The target is a cupin domain-containing protein.

Target sequence: MEAQDLNIAHHFGGGVYAKETHVKAGQVLVQHKHEHAHLSVLACGTVEVLVGGARSIVAGPACLTIEAGKHHGIRALTDVVWYCIHSTDCTDPQEVDEVLIADGTDAGEMQAIARGLA

Starting minibinder sequence: HILPREEALRRIAELIQFQVDAGNEIVRRVGEEGMDEQEAIAEVERILNESGDALVEYLNANLANLVRNVTYVIVRLMIRRIRRAARRRRAQ

Predicted structure:
């Protein structure tokens, strides 16, 4: 079941996986590193995005490319609907994150993201 | 008492370091020492969630939300690594 504060739906089709996430205004979402670059779609709402120390504000609808191997985080400035879109042959929602997430977590990188989103 | 912001940020950084270190050790025990997969998952969930919960008591709502999010991400990462390590041992 979902962790606190998040609603996630999984969509599969045509060799593509879309993870749909709903985030309430004022909440943050810290993301795992992924092995490959992927698209993220901000379907509606406004977010503050932190990637590799760079900060920007993005209002939807908008499409972003997230580089492989980078943790990233967002702060929802309004209620938002966010999609992460990946190319994968996996169609099992219980297995898909395992095939997409890069191994290893750098504590310093996570600390920097947490401080930026604070 | 709610911690002043700079102290809260220091405590959050220390929490993250602790959670990553504790999780990495449990992953190592699964892969190198054959720790039971379900025991490892339960232990990661317990240690990381308990440490996060203890800190949120001293944080304002925004920082508490941040800690809960960070803890969730680290827990999920470690569970996936535990499952991979256990699967690799079974495949040998």
């Amino acid at each position: 079941m979902e962790a606190q504060d998040l609603n996630i739906a999984h969509h599969f089709g045509g060799g593509v996986y879309a993870k749909e996430t709903h985030v309430k205004a004022g909440q943050v979402l810290v993301q795992h590193k992924h092995e490959h670059a992927h698209l993220s779609v901000l379907a509606c709402g406004t977010v503050e995005v932190l990637v590799g120390g760079a900060r920007s504000i993005v209002a939807g609808p908008a499409c972003l490319t997230i580089e492989a191997g980078k943790h990233h985080g967002i702060r929802a400035l309004t209620d938002v609907v966010w999609y992460c879109i990946h190319s994968t042959d996996c169609t099992d929602p219980q297995e898909v994150d395992e095939v997409l997430i890069a191994d290893g977590t750098d504590a310093g990188e996570m600390q920097a993201i947490a401080r930026g989103l604070a | 008492h709610i911690l002043p912001r700079e102290e809260a940020l220091r405590r959050i950084a220390e929490l993250i370091q602790f959670q990553v270190d504790a999780g990495n050790e449990i992953v190592r025990r699964v892969g190198e020492e054959g720790m039971d997969e379900q025991e490892a998952i339960a232990e990661v969930e317990r240690i990381l969630n308990e440490s996060g919960d203890a800190l949120v008591e001293y944080l304002n709502a925004n920082l508490a939300n941040l800690v809960r999010n960070v803890t969730y991400v680290i827990v999920r990462l470690m569970i996936r690594r535990i499952r991979r390590a256990a699967r690799r041992r079974r495949a040998q």

All structures and binding effects described here are computational predictions, not measurements.

Q17L brings a large predicted loss relative to the starting design, which remains the incumbent. Gln17, on binder helix 1, only grazes target Ala107 and Gln111, and the leucine mutant cannot be placed reliably on the target. Such light contact does not explain the loss, although this edge of the interface may prefer a polar side chain.

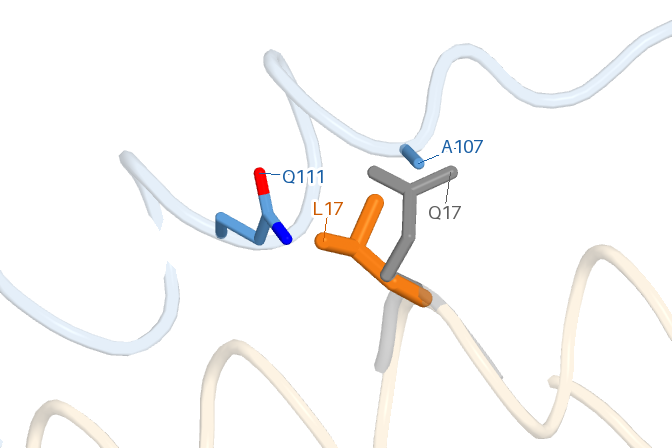
Q17L overlaid on the incumbent's pose near target Ala107 and Gln111, with the old side chain gray, the new one orange and target residues blue. The close-ups each come from a single predicted structure, whose polar contacts are dashed; the text follows the consensus of the predictions, so the two can differ.

I16M+Q17M is predicted to be strongly deleterious. In the incumbent, binder Ile16 rests against target Met110 and Gln111; the double mutant has no dependable bound model. Exchanging a branched side chain for flexible methionine may loosen that packing, but the effects of the two mutations cannot be separated.

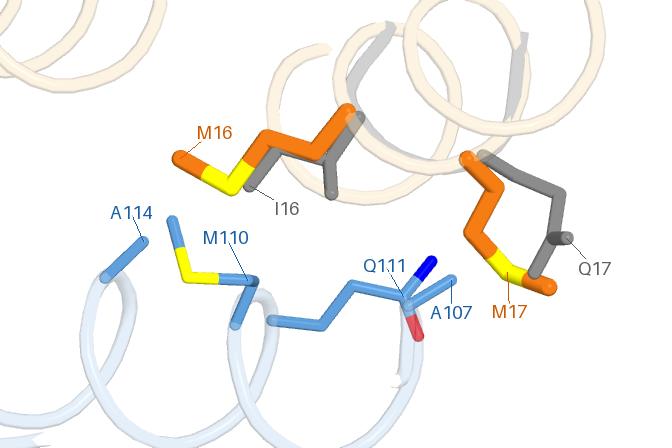
I16M+Q17M overlaid on the incumbent's pose beside target Ala107, Met110, Gln111 and Ala114.

With L77V, computed binding goes down sharply. Leu77, on binder helix 3, lies against target Thr105. Valine is shorter and less favorable in a helix, and either property could matter, though the mutant's placement is too uncertain to tell.

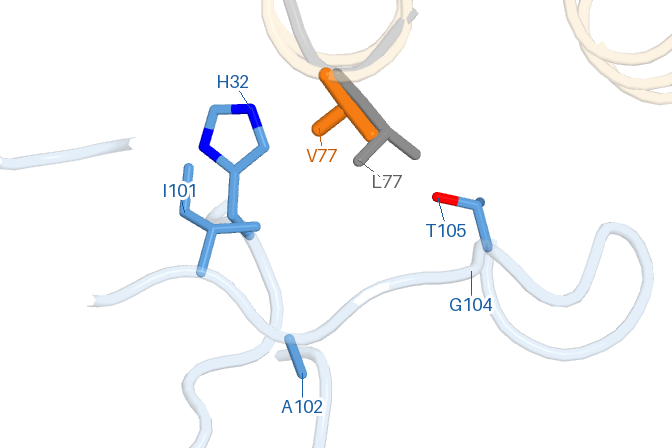
L77V superimposed on the incumbent's pose, with target His32, Ile101 and Thr105.

L66W+R84N has far lower predicted affinity. Binder Leu66 sits among target Val28, Ala114 and Ala118, while binder Arg84 forms salt bridges with target Glu98 and Asp103. No trustworthy complex emerges for the mutant. Tryptophan may overfill the hydrophobic site, and neutral asparagine cannot keep the charge pairing, so either mutation could be responsible.

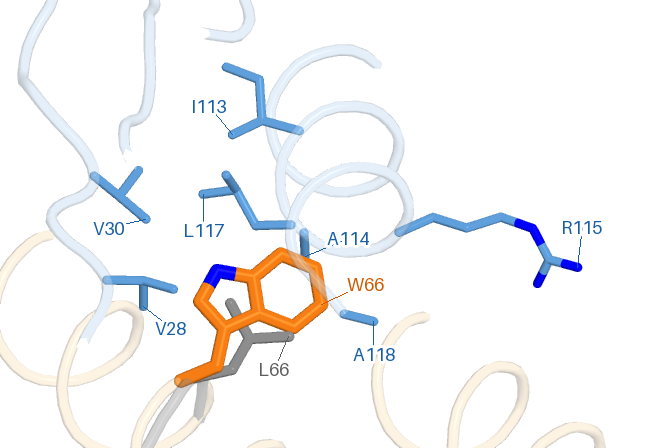
L66W overlaid on the incumbent's pose among target Val28, Val30, Ala114 and Ala118.

V20F brings a large predicted gain and becomes the incumbent. On binder helix 1, Val20 reaches only target Ala107, whereas Phe20 spreads across Thr105, Asp106, Ala107 and Met110. The broad ring probably covers surface that valine leaves open where the target's loop meets its helix. Elsewhere, binder Val70 now meets target Met110, binder Arg76 meets target His32, and binder Arg81 hydrogen-bonds to the backbone of target Asp103. Binder Leu77 loses its contact with target Thr105.

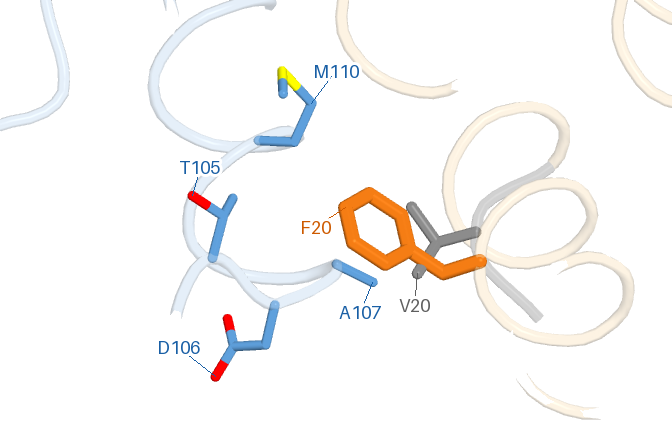
V20F with target Thr105, Asp106, Ala107 and Met110.

On this new background, N69Q is predicted to be neutral and is not kept. Binder Asn69 touches target Val30; the longer glutamine lies along the target strand from Val28 to Val30 and hydrogen-bonds to the Val30 backbone. Binder Asn62 also picks up target Gly26, but binder Arg76 leaves target His32, so the changes may offset each other.

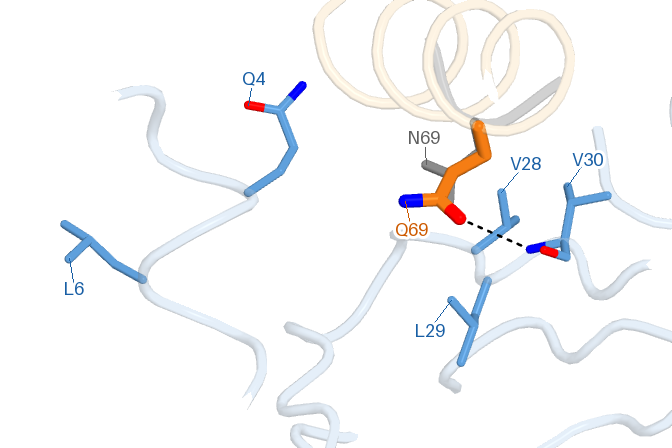
N69Q beside target Val28, Leu29 and Val30.

R5Y+R81Y is predicted to be severely damaging. Both binder arginines hydrogen-bond to the target's backbone, Arg5 at the C-terminal Ala118 and Arg81 at Asp103 and Thr105. The mutant yields no reliable binding mode. A stiff, uncharged tyrosine may suit the loop around target Asp103 poorly, but neither mutation is tested alone.

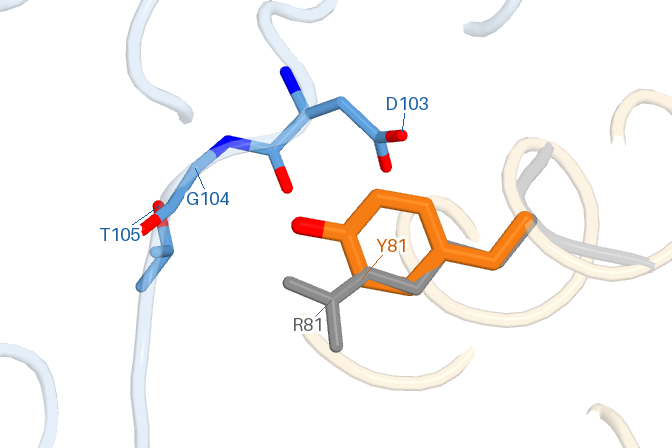
R81Y overlaid on the incumbent's pose near target Asp103, Gly104 and Thr105.

Predicted affinity is much lower for F20I. The mutation removes the binder ring that spans target Thr105, Asp106, Ala107 and Met110, and leaves the bound arrangement uncertain. Isoleucine is hydrophobic but branches near the backbone like the original valine, which suggests that this site rewards shape and reach more than hydrophobicity alone.

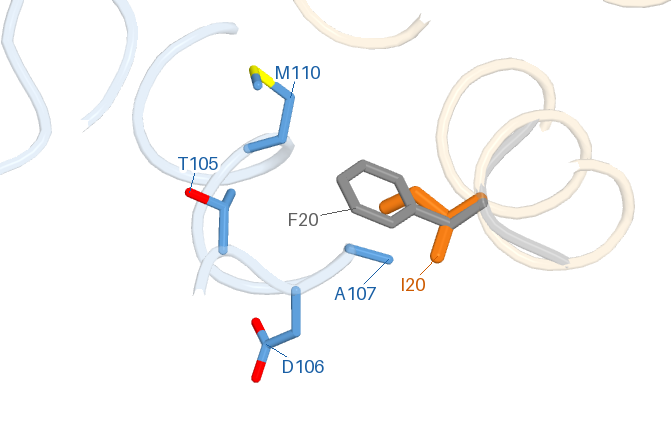
F20I superimposed on the incumbent's pose, with target Thr105, Asp106, Ala107 and Met110.

F20N gives a predicted loss, though a smaller one than F20I. Binder Asn20 retains only target Ala107, and binder Leu77 returns to target Thr105, much as in the starting design. The small amide apparently cannot cover the ring's footprint. The contacts do not show why it fares better than isoleucine.

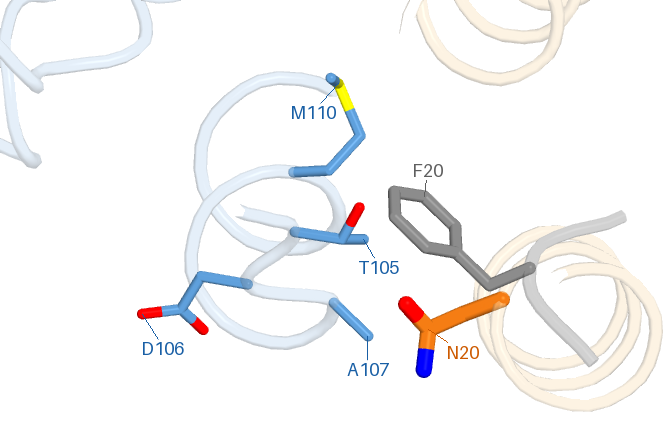
F20N with target Thr105, Asp106, Ala107 and Met110.

Y72S leaves computed binding about the same, and the incumbent stands. Binder Tyr72 contacts target Ala3 and hydrogen-bonds to target Asp97, while serine makes no lasting contact. Binder Asn69 gains hydrogen bonds to the backbone of target Val28 and Val30, and binder Arg76 comes near the similarly charged target Lys19. The tyrosine's contacts seem either dispensable or compensated.

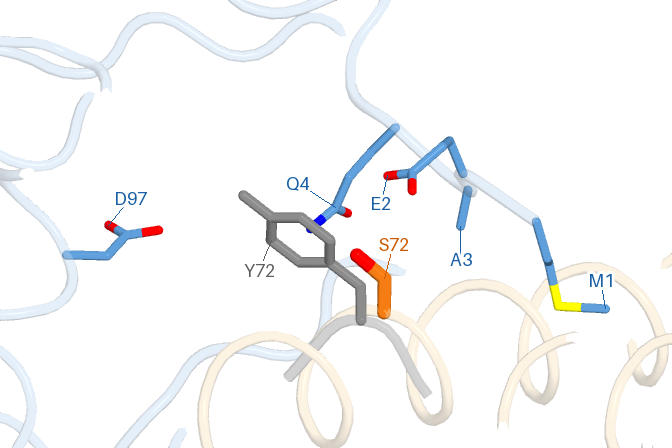
Y72S near target Ala3, Gln4 and Asp97.

R84E causes a large predicted loss. The salt bridge from binder Arg84 to target Asp103 gives way to neighboring negative charges, and binder Leu77 also loses touch with that aspartate. Repulsion is the likely cause, and a new hydrogen bond from binder Asn69 to the backbone of target Val30 does not make up for it.

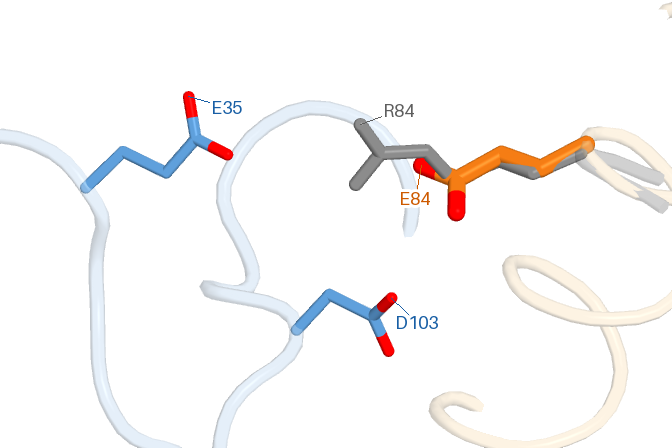
R84E with target Glu35 and Asp103.

For L66M+N69I, computed binding goes far down. In the incumbent, binder Leu66 nestles against target Val28, Ala114 and Ala118, and binder Asn69 touches target Val30; the mutant cannot be positioned with confidence. Methionine may fit less snugly, and an isoleucine side chain cannot hydrogen-bond to the target strand, but each mutation's share is unknown.

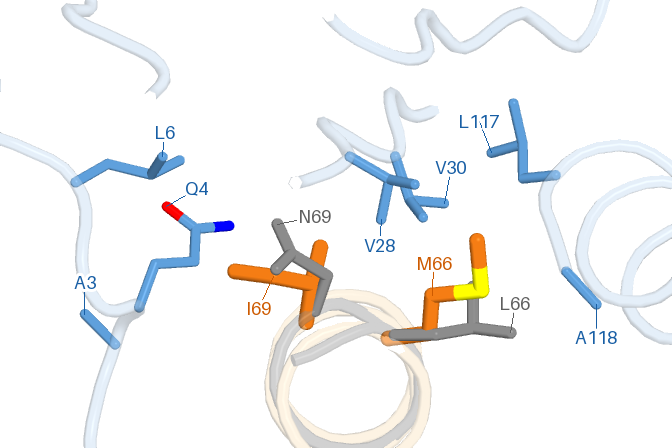
L66M+N69I overlaid on the incumbent's pose near target Val28, Val30, Leu117 and Ala118.

N65Q+N69Q is predicted to be beneficial, and both mutations join V20F in the incumbent. Binder Gln65 keeps the asparagine's contact with target Gln27 and its hydrogen bond to the backbone of target Val28, and adds packing against that valine. Binder Gln69 again lines target Val28, Leu29 and Val30, bonding to the Val30 backbone. A salt bridge appears between binder Glu6 and target Arg115, while binder Arg81 loses its bond to the backbone of target Asp103. Since N69Q alone is neutral, the gain seems to need Gln65, either by itself or in partnership with Gln69.

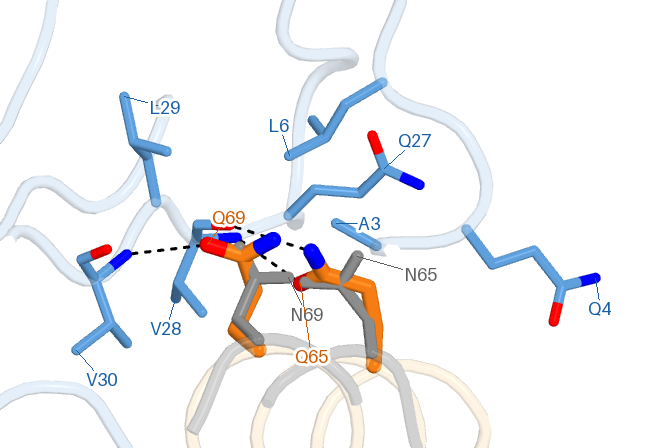
N65Q+N69Q alongside target Gln27, Val28, Leu29 and Val30.

L66E is predicted to be highly deleterious. Binder Leu66 has nonpolar partners in target Val28, Ala114 and Ala118, and no credible complex is found with glutamate in its place. Burying a carboxylate among these side chains would probably cost its hydration with little in return.

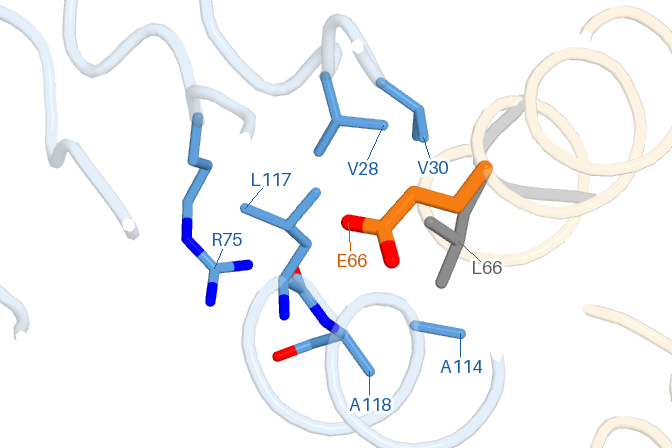
L66E superimposed on the incumbent's pose among target Val28, Ala114, Leu117 and Ala118.

F20K lowers predicted affinity greatly. The mutant has no well-defined placement, so its contacts are unknown. A flexible, charged lysine presumably cannot replace the flat face that binder Phe20 presents to target Thr105, Ala107 and Met110, even with the acidic target Asp106 nearby.

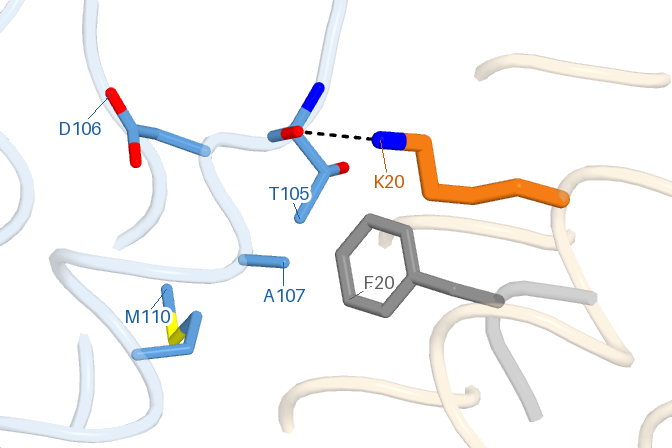
F20K overlaid on the incumbent's pose, with target Thr105, Asp106, Ala107 and Met110.

R5F is predicted to be tolerated, with no clear change, and is not carried forward. Binder Arg5 hydrogen-bonds to the backbone of target Ala118, whereas Phe5 leans against that residue, so packing may stand in for the polar contact. Binder Gln65 also reaches target Asp5, and the salt bridge between binder Glu6 and target Arg115 disappears.

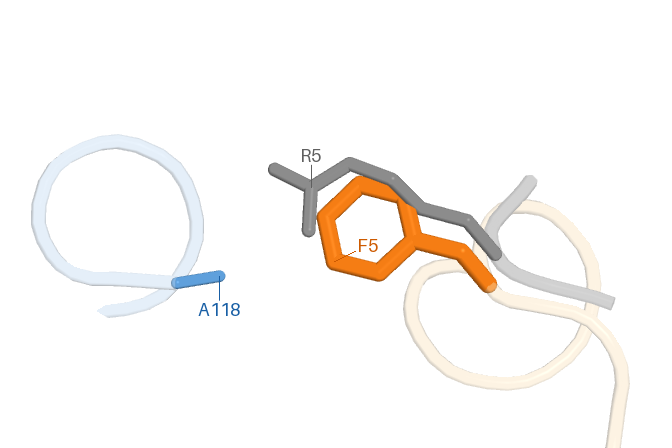
R5F beside target Ala118.

With L66F+R76H, predicted affinity is far lower. Binder Phe66 keeps target Val28 and Ala114 but trades Ala118 for Val30. Binder His76 contacts target Asp97 instead of His32, and a hydrogen bond replaces the arginine's salt bridge to target Glu98. Some contacts form elsewhere, but binder Gln69 loses target Val28 and binder Glu6 loses target Arg115. The bulkier ring, the missing charge or both could be at fault.

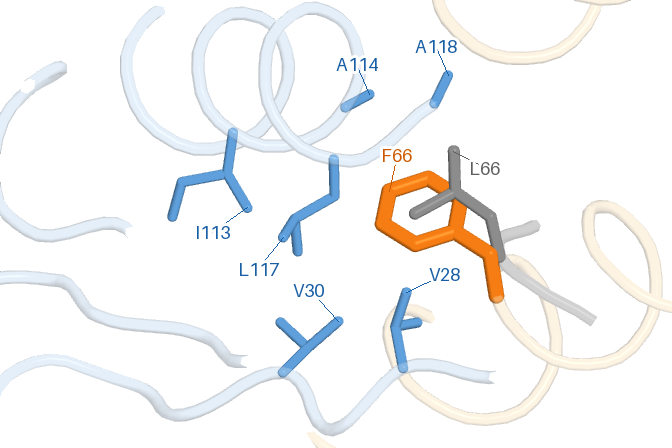
L66F among target Val28, Val30, Ala114 and Ala118.

Q17T leaves predicted affinity essentially unchanged and is not adopted. Binder Thr17 hydrogen-bonds to target Gln111, which Gln17 only brushes, while the salt bridge from binder Glu6 to target Arg115 is lost. Set beside Q17L, this is consistent with a preference for polar side chains here.

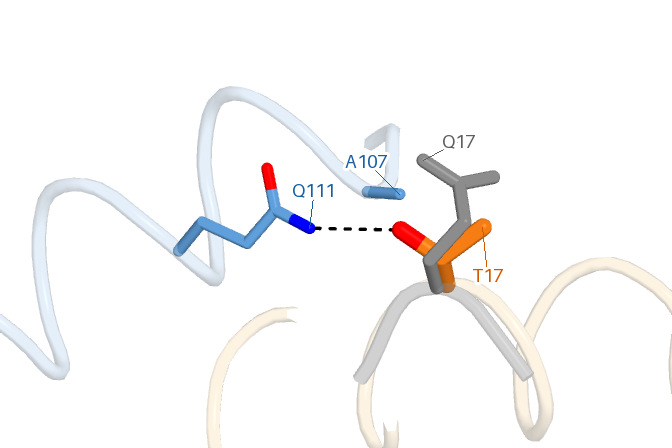
Q17T near target Ala107 and Gln111.

The best design overall is V20F+N65Q+N69Q, with a confidently modelled interface and a large predicted gain over the start.

Final sequence: HILPREEALRRIAELIQFQFDAGNEIVRRVGEEGMDEQEAIAEVERILNESGDALVEYLNANLAQLVRQVTYVIVRLMIRRIRRAARRRRAQ

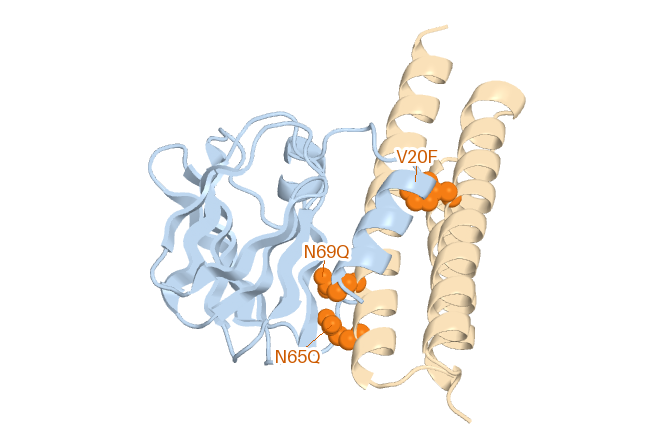
The final complex, with the target pale blue, the binder pale orange and the V20F+N65Q+N69Q side chains as orange spheres.

The predictions favor a binder with a closely fitted hydrophobic center. Binder position 20 does best with phenylalanine, lying across target Thr105, Asp106, Ala107 and Met110; valine, isoleucine, asparagine and lysine all fare worse. Binder Ile16, Val70, Val73 and Ile74 complete the packing around target Met110. At binder position 66, leucine suits target Val28, Ala114 and Ala118. Glutamate is disfavored there, as is every double mutant carrying tryptophan, phenylalanine or methionine at that position.

Around this center, the predictions favor glutamines together at binder positions 65 and 69, hydrogen-bonding to the backbone of target Val28 and Val30. They also favor positive charge along binder helix 3, where Arg76, Arg80, Arg81, Arg83 and Arg84 face the acidic patch of target Glu35, Glu98 and Asp103. The binder has some freedom at positions 5 and 72, which accept phenylalanine and serine respectively, and position 17 accepts threonine. Leucine at 17, valine at 77 and a negative charge at 84 are best avoided, as each is predicted to weaken binding sharply.